User: How can a helical minibinder grip a site where greasy side chains and exposed backbone lie among charged residues? The target is a SPOR domain-containing protein from Paracoccus.

Target sequence: MAPVQQASVASGAPLVQIGAFDSGAIAESEWSRVSARYGELFSGKAPVVQEHKAGGRTFYRLRVAGFDNRDDARKFCAALIEAGTDCIPAVAK

Starting binder: SIRERLEFFKVYLKAQDAILAGKFKEAQKYVRELKRMLEKAESKADQRRMVAQLEILYDYLEERKDLSKEAKELLEEVKEIIEKRLKKLAQ

Model: It has to cover the nonpolar patches while finding partners for the polar groups it buries. The starting binder sets its first and third helices against a target helix and neighbouring strands. All structures and outcomes here are computed, so they are plausible but untested.

User: What does Phe9Tyr/Asp17Lys do in the binder's first helix?

Model: The predicted loss is large, and no reliable binding arrangement emerges. Phe9 originally nestles among the target's Cys77, Ala78, Ile81 and Pro89, while Asp17 pairs with target Arg74. A hydroxyl in that greasy patch and a positive charge facing arginine could both hurt.

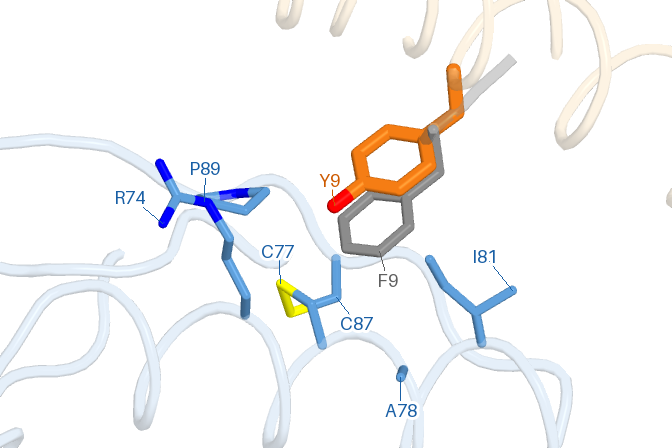
Phe9Tyr is shown by target Arg74, Cys77, Ala78, Ile81 and Pro89, with the old side chain gray, the new orange and the target blue. Throughout, dashed lines are the polar contacts of just the one model drawn; the description keeps to bonds found in a majority of the models.

User: And Asp17Ser/Asp59Arg?

Model: This mutant is predicted to bind far worse. Asp17 and third-helix Asp59 give up salt bridges to target Arg74 and Arg61, and the binder shifts position. These arginines probably favor acidic partners.

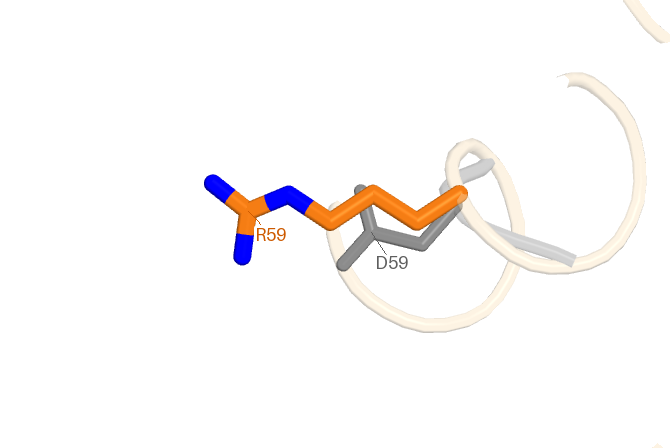
Asp59Arg is shown with the old binder overlaid on the new pose.

User: What about Leu20Asp/Glu55Gln?

Model: Predicted affinity hardly moves. First-helix position 20 trades nonpolar contact with target Arg70 for a salt bridge, while third-helix position 55 stays peripheral. The binder's Tyr12 and Gln16 lose hydrogen bonds to target Pro89's backbone, perhaps offsetting the bridge.

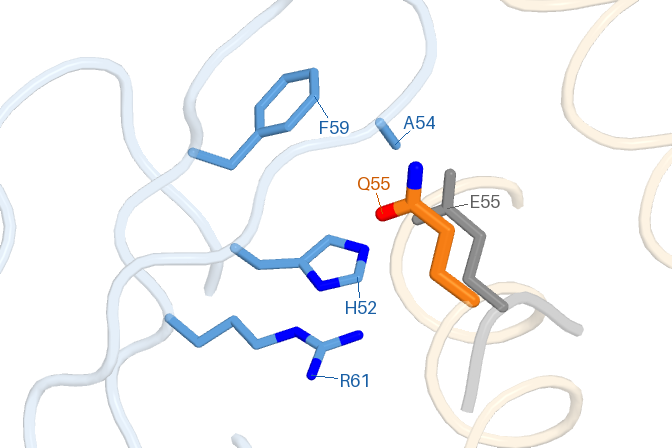
Glu55Gln appears beside target His52, Ala54 and Arg61.

User: How does Phe9Trp/Asp59Asn fare?

Model: It is expected to be a weaker binder. Tryptophan keeps the old contacts and reaches target Arg74, but neutral Asn59 forfeits the bridge to target Arg61. Binder Leu6 and Ile56 also lose contacts, so bulk, charge or both may be responsible.

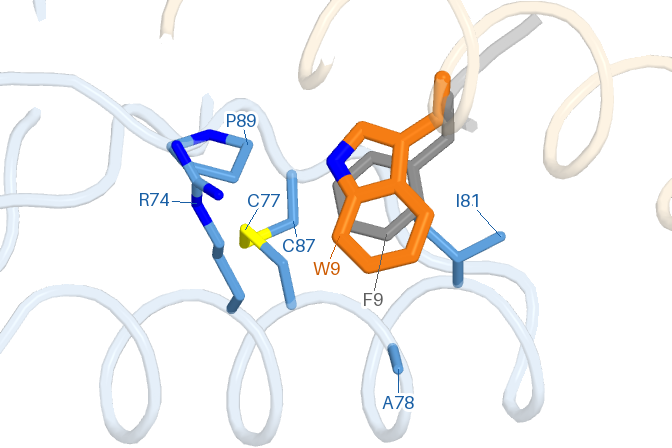
Phe9Trp appears with target Arg74, Cys77, Ala78, Ile81 and Pro89.

User: And Leu13Val/Leu20His, both in the first helix?

Model: The predicted effect is neutral. The shorter valine still touches target Arg74 but no longer Pro89, and histidine takes over leucine's contact with target Arg70. Both positions seem to have some latitude.

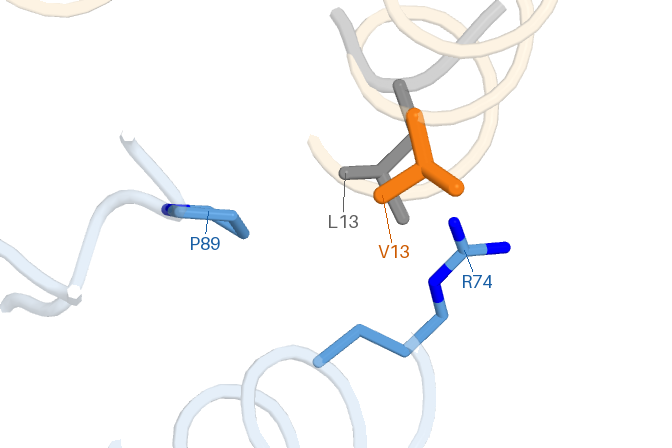
Leu13Val is drawn with target Arg74 and Pro89.

User: What happens with Leu20Thr/Gln53Trp?

Model: It is predicted to bind about as well as the start. In the third helix, Gln53 touches target Ile88, whereas tryptophan also covers Ile81, Cys87 and Pro89. Threonine only grazes target Arg70, and binder Gln16 loses its backbone hydrogen bond, possibly cancelling any benefit.

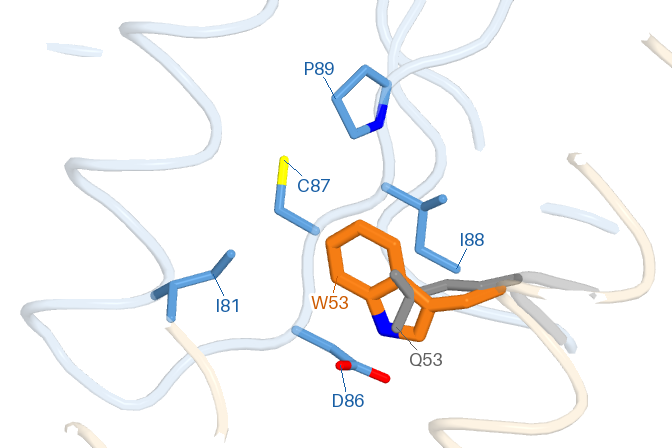
Gln53Trp is shown near target Ile81, Cys87, Ile88 and Pro89.

User: What about Ile2Ser/Phe9Tyr?

Model: Predicted affinity falls. Near the first helix's tip, serine largely gives up isoleucine's contact with target Glu82. Tyr9 keeps the greasy contacts and hydrogen-bonds to target Arg74's backbone, evidently without making up for the pair's cost.

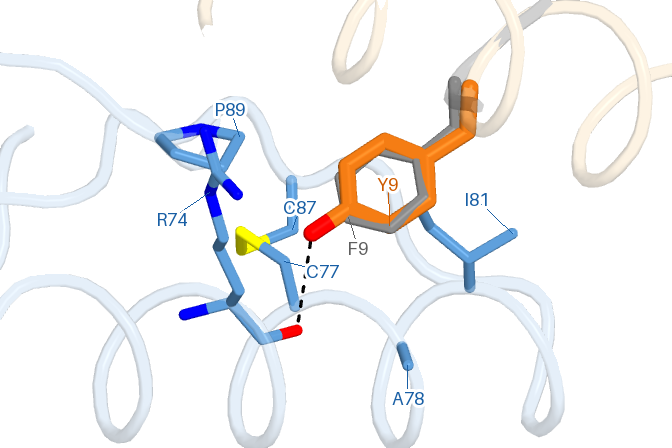
Phe9Tyr is drawn among target Arg74, Cys77, Ala78, Ile81 and Pro89.

User: And Leu6Glu/Leu20Arg?

Model: Predicted binding worsens sharply, with no dependable placement of the binder. First-helix Leu6 normally lies against target Ile81 and Glu82, so glutamate would put acid beside acid. Arg20 would likewise face target Arg70, and either repulsion could contribute.

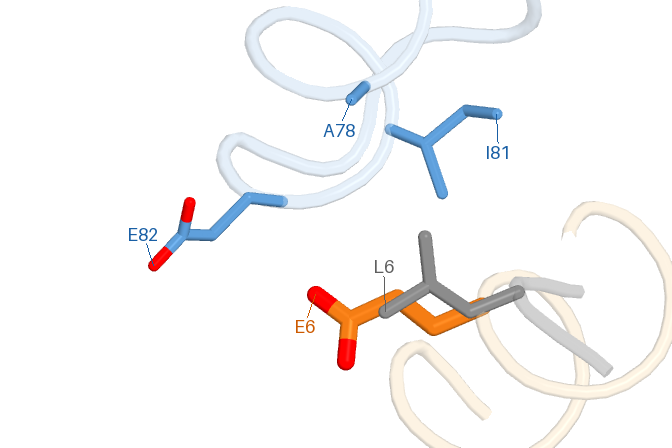
Leu6Glu appears with target Ala78, Ile81 and Glu82.

User: How about Phe9Leu/Tyr60Gln?

Model: Neither a gain nor a loss is predicted. Leucine retains target Ile81 and Pro89, though not Cys77 or Ala78. In the third helix, glutamine drops tyrosine's packing and backbone hydrogen bond with target Val91. Neither ring appears essential.

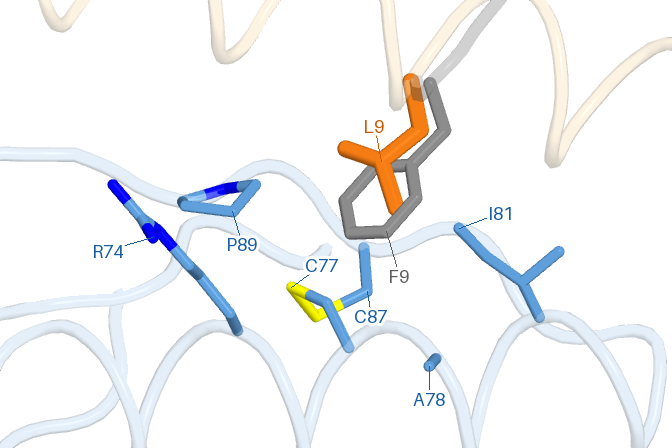
Phe9Leu is shown beside target Cys77, Ala78, Ile81 and Pro89.

User: What does Arg49Lys/Tyr60Arg do in the third helix?

Model: The predicted effect is negative. Lys49 still touches target Asp86 but lacks arginine's salt bridge, and Arg60 meets target Val91 without the hydrogen bond. Since the previous mutant tolerates losing that bond, the missing bridge or the new positive charge is a likelier cause.

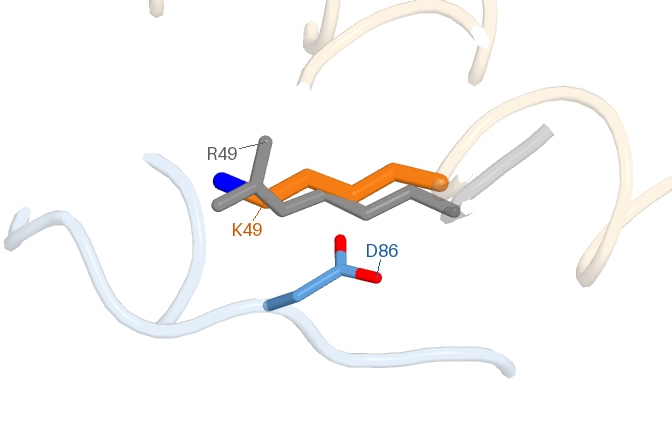
Arg49Lys is drawn with target Asp86.

User: And Arg5His/Ile56Glu?

Model: This mutant is predicted to bind better, and replaces the start as the working design. First-helix Arg5 bonds to the target's Asp86 and Gly84 backbone, whereas histidine rests against Ile81 and Asp86. Third-helix position 56 gives up target Gln17 and Ile88, keeps Ala90 and gains a salt bridge to Arg63. Either change could supply the gain.

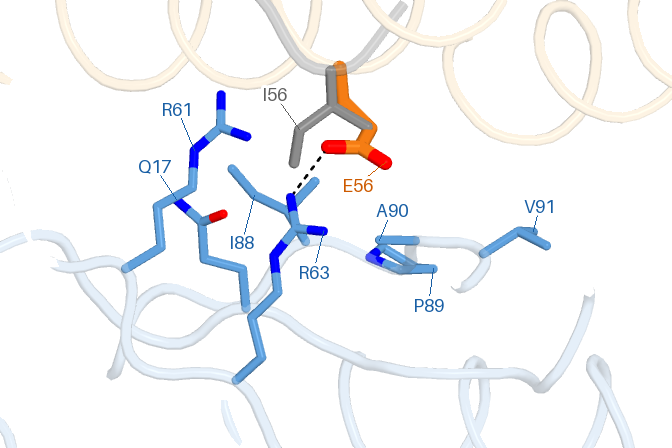
Ile56Glu appears with target Gln17, Arg63, Ile88 and Ala90.

User: What does Gln16Arg do to that design?

Model: Predicted affinity drops steeply. First-helix Gln16 hydrogen-bonds to target Arg74, but arginine finds no lasting partner and the binder docks differently. Replacing a hydrogen-bond acceptor with a positive charge probably repels Arg74.

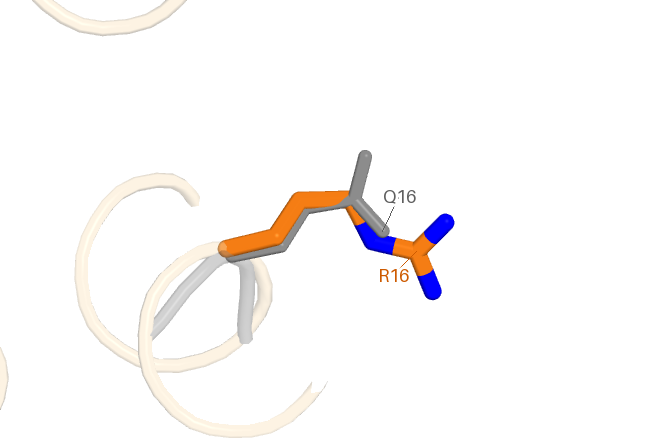
Gln16Arg is shown with the old binder superimposed on the new pose.

User: And Phe9Trp/Leu13Glu?

Model: It is expected to be a much weaker binder. Glu13 swaps leucine's packing against target Arg74 and Pro89 for salt bridges to Arg70 and Arg74. Trp9 leaves target Ala78 and Ile81 for neighbours including Ala73 and Ile88, and binder Leu6 loses Ile81 and Glu82. The bridges apparently cannot repay the disturbed packing.

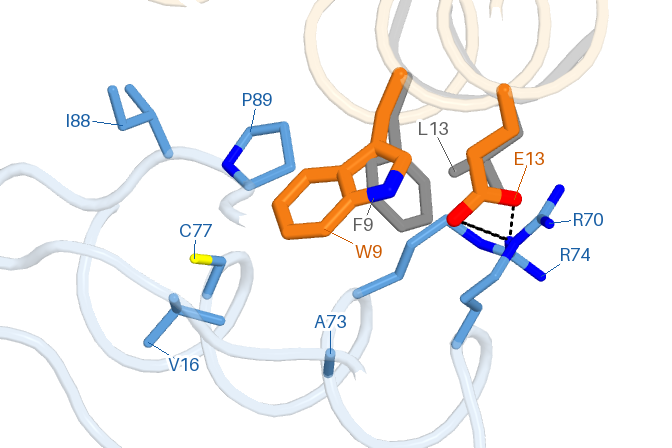
Phe9Trp/Leu13Glu is drawn near target Arg70, Ala73, Arg74, Ile88 and Pro89, with the old binder overlaid on the new pose.

User: What about Glu56Asp?

Model: A large loss is predicted. The shorter aspartate keeps both the bridge to target Arg63 and the contact with Ala90, so the contacts do not explain it.

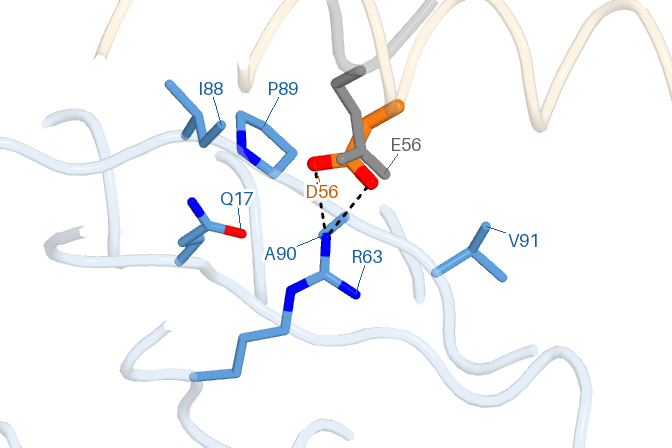
Glu56Asp appears beside target Arg63 and Ala90.

User: And Tyr12Asn?

Model: It is predicted to bind worse. First-helix Tyr12 leans on target Pro89 and hydrogen-bonds to its backbone. Asparagine does neither, probably because it is too short.

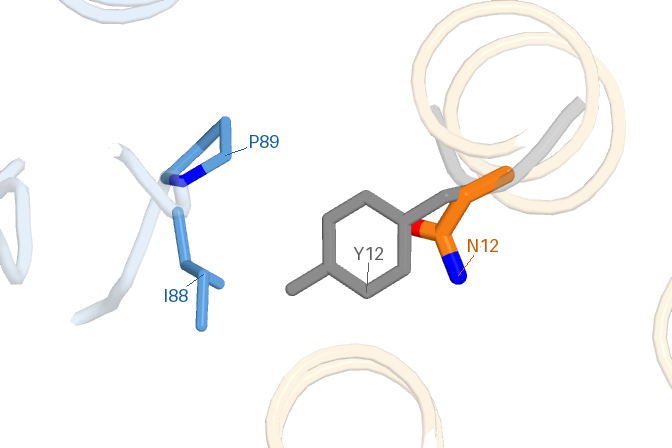
Tyr12Asn is shown with target Ile88 and Pro89.

User: How does Tyr60Phe fare?

Model: Predicted affinity rises, and this becomes the working design. Tyr60 has no persistent target contact in the preceding design, and phenylalanine merely brushes target Arg70. The gain may be indirect: binder His5 and Glu56 acquire hydrogen bonds to the backbone of target Cys87 and Val91, although Tyr12 loses its own to Pro89.

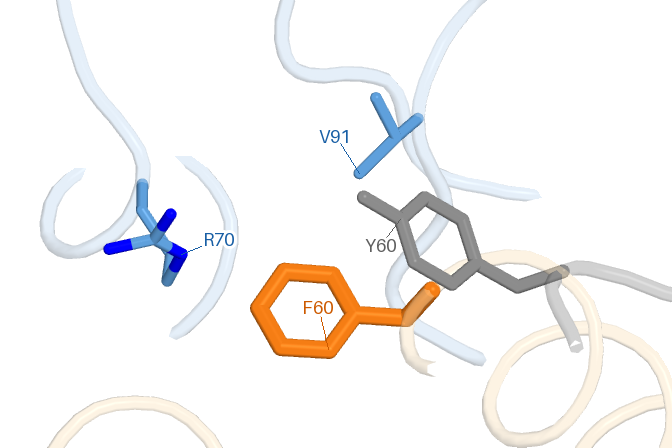
Tyr60Phe is drawn with target Arg70 and Val91.

User: And Gln53Tyr/Glu56Val?

Model: The pair gives a predicted gain and is carried forward. Tyr53 keeps target Ile88 and bonds to the backbone of Cys87 in place of Pro89. Val56 surrenders the bonds to target Arg63 and Val91 but covers Ile88 as well as Ala90, while binder Tyr12 regains its hydrogen bond. Better nonpolar coverage may explain the result, though neither change is tested alone.

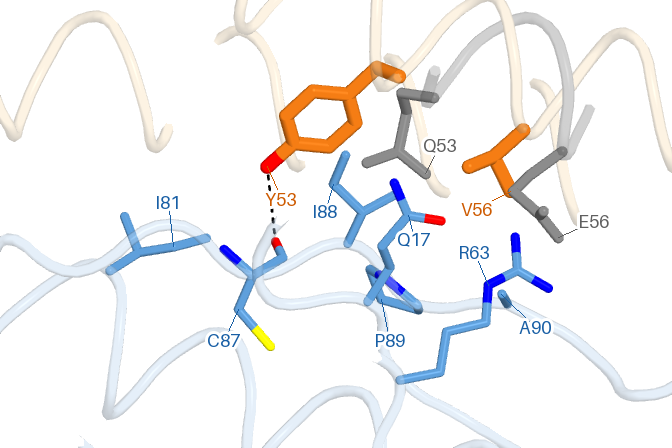
Gln53Tyr/Glu56Val appears with target Arg63, Cys87, Ile88 and Ala90.

User: Which design is best overall?

Model: That last one, which carries Arg5His/Gln53Tyr/Ile56Val/Tyr60Phe relative to the start and is predicted to bind far better. Its modelled interface is confident, with Phe60 now resting on target Ala90 and Val91.

Final binder: SIREHLEFFKVYLKAQDAILAGKFKEAQKYVRELKRMLEKAESKADQRRMVAYLEVLYDFLEERKDLSKEAKELLEEVKEIIEKRLKKLAQ

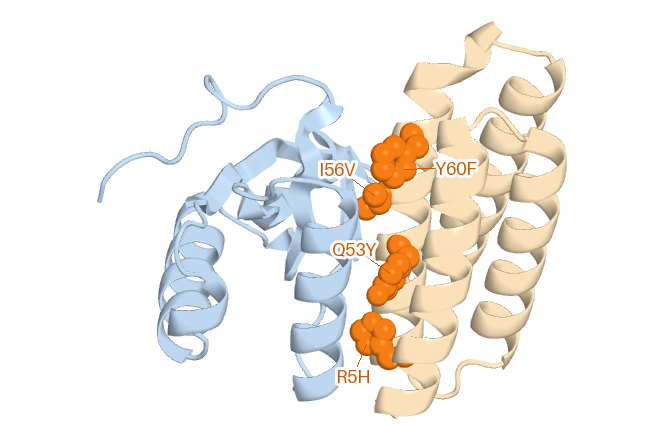
The final complex shows the target in pale blue, the binder in pale orange and the changed side chains as orange spheres.

User: So what does this target want from a binder?

Model: The predictions favor nonpolar side chains at binder positions 2, 6, 9 and 13, along the target helix and Pro89. Phenylalanine or leucine suits position 9, while every mutant with tyrosine or tryptophan there is predicted weaker, always alongside another change. Binder Tyr53, Val56 and Phe60 cover the target stretch from Cys87 to Val91, Tyr12 and Tyr53 hydrogen-bond to its backbone, and His5 meets Ile81 and Asp86.

Around these, the predictions favor binder Gln16 and Asp17 facing target Arg74, Asp59 facing Arg61 and Arg63, and Arg49 facing Asp86. Position 20 accepts varied neutral or acidic residues. They argue against positive charges opposite the target's arginines, acids at binder positions 6 and 13, aspartate at 56 and a short polar residue at 12.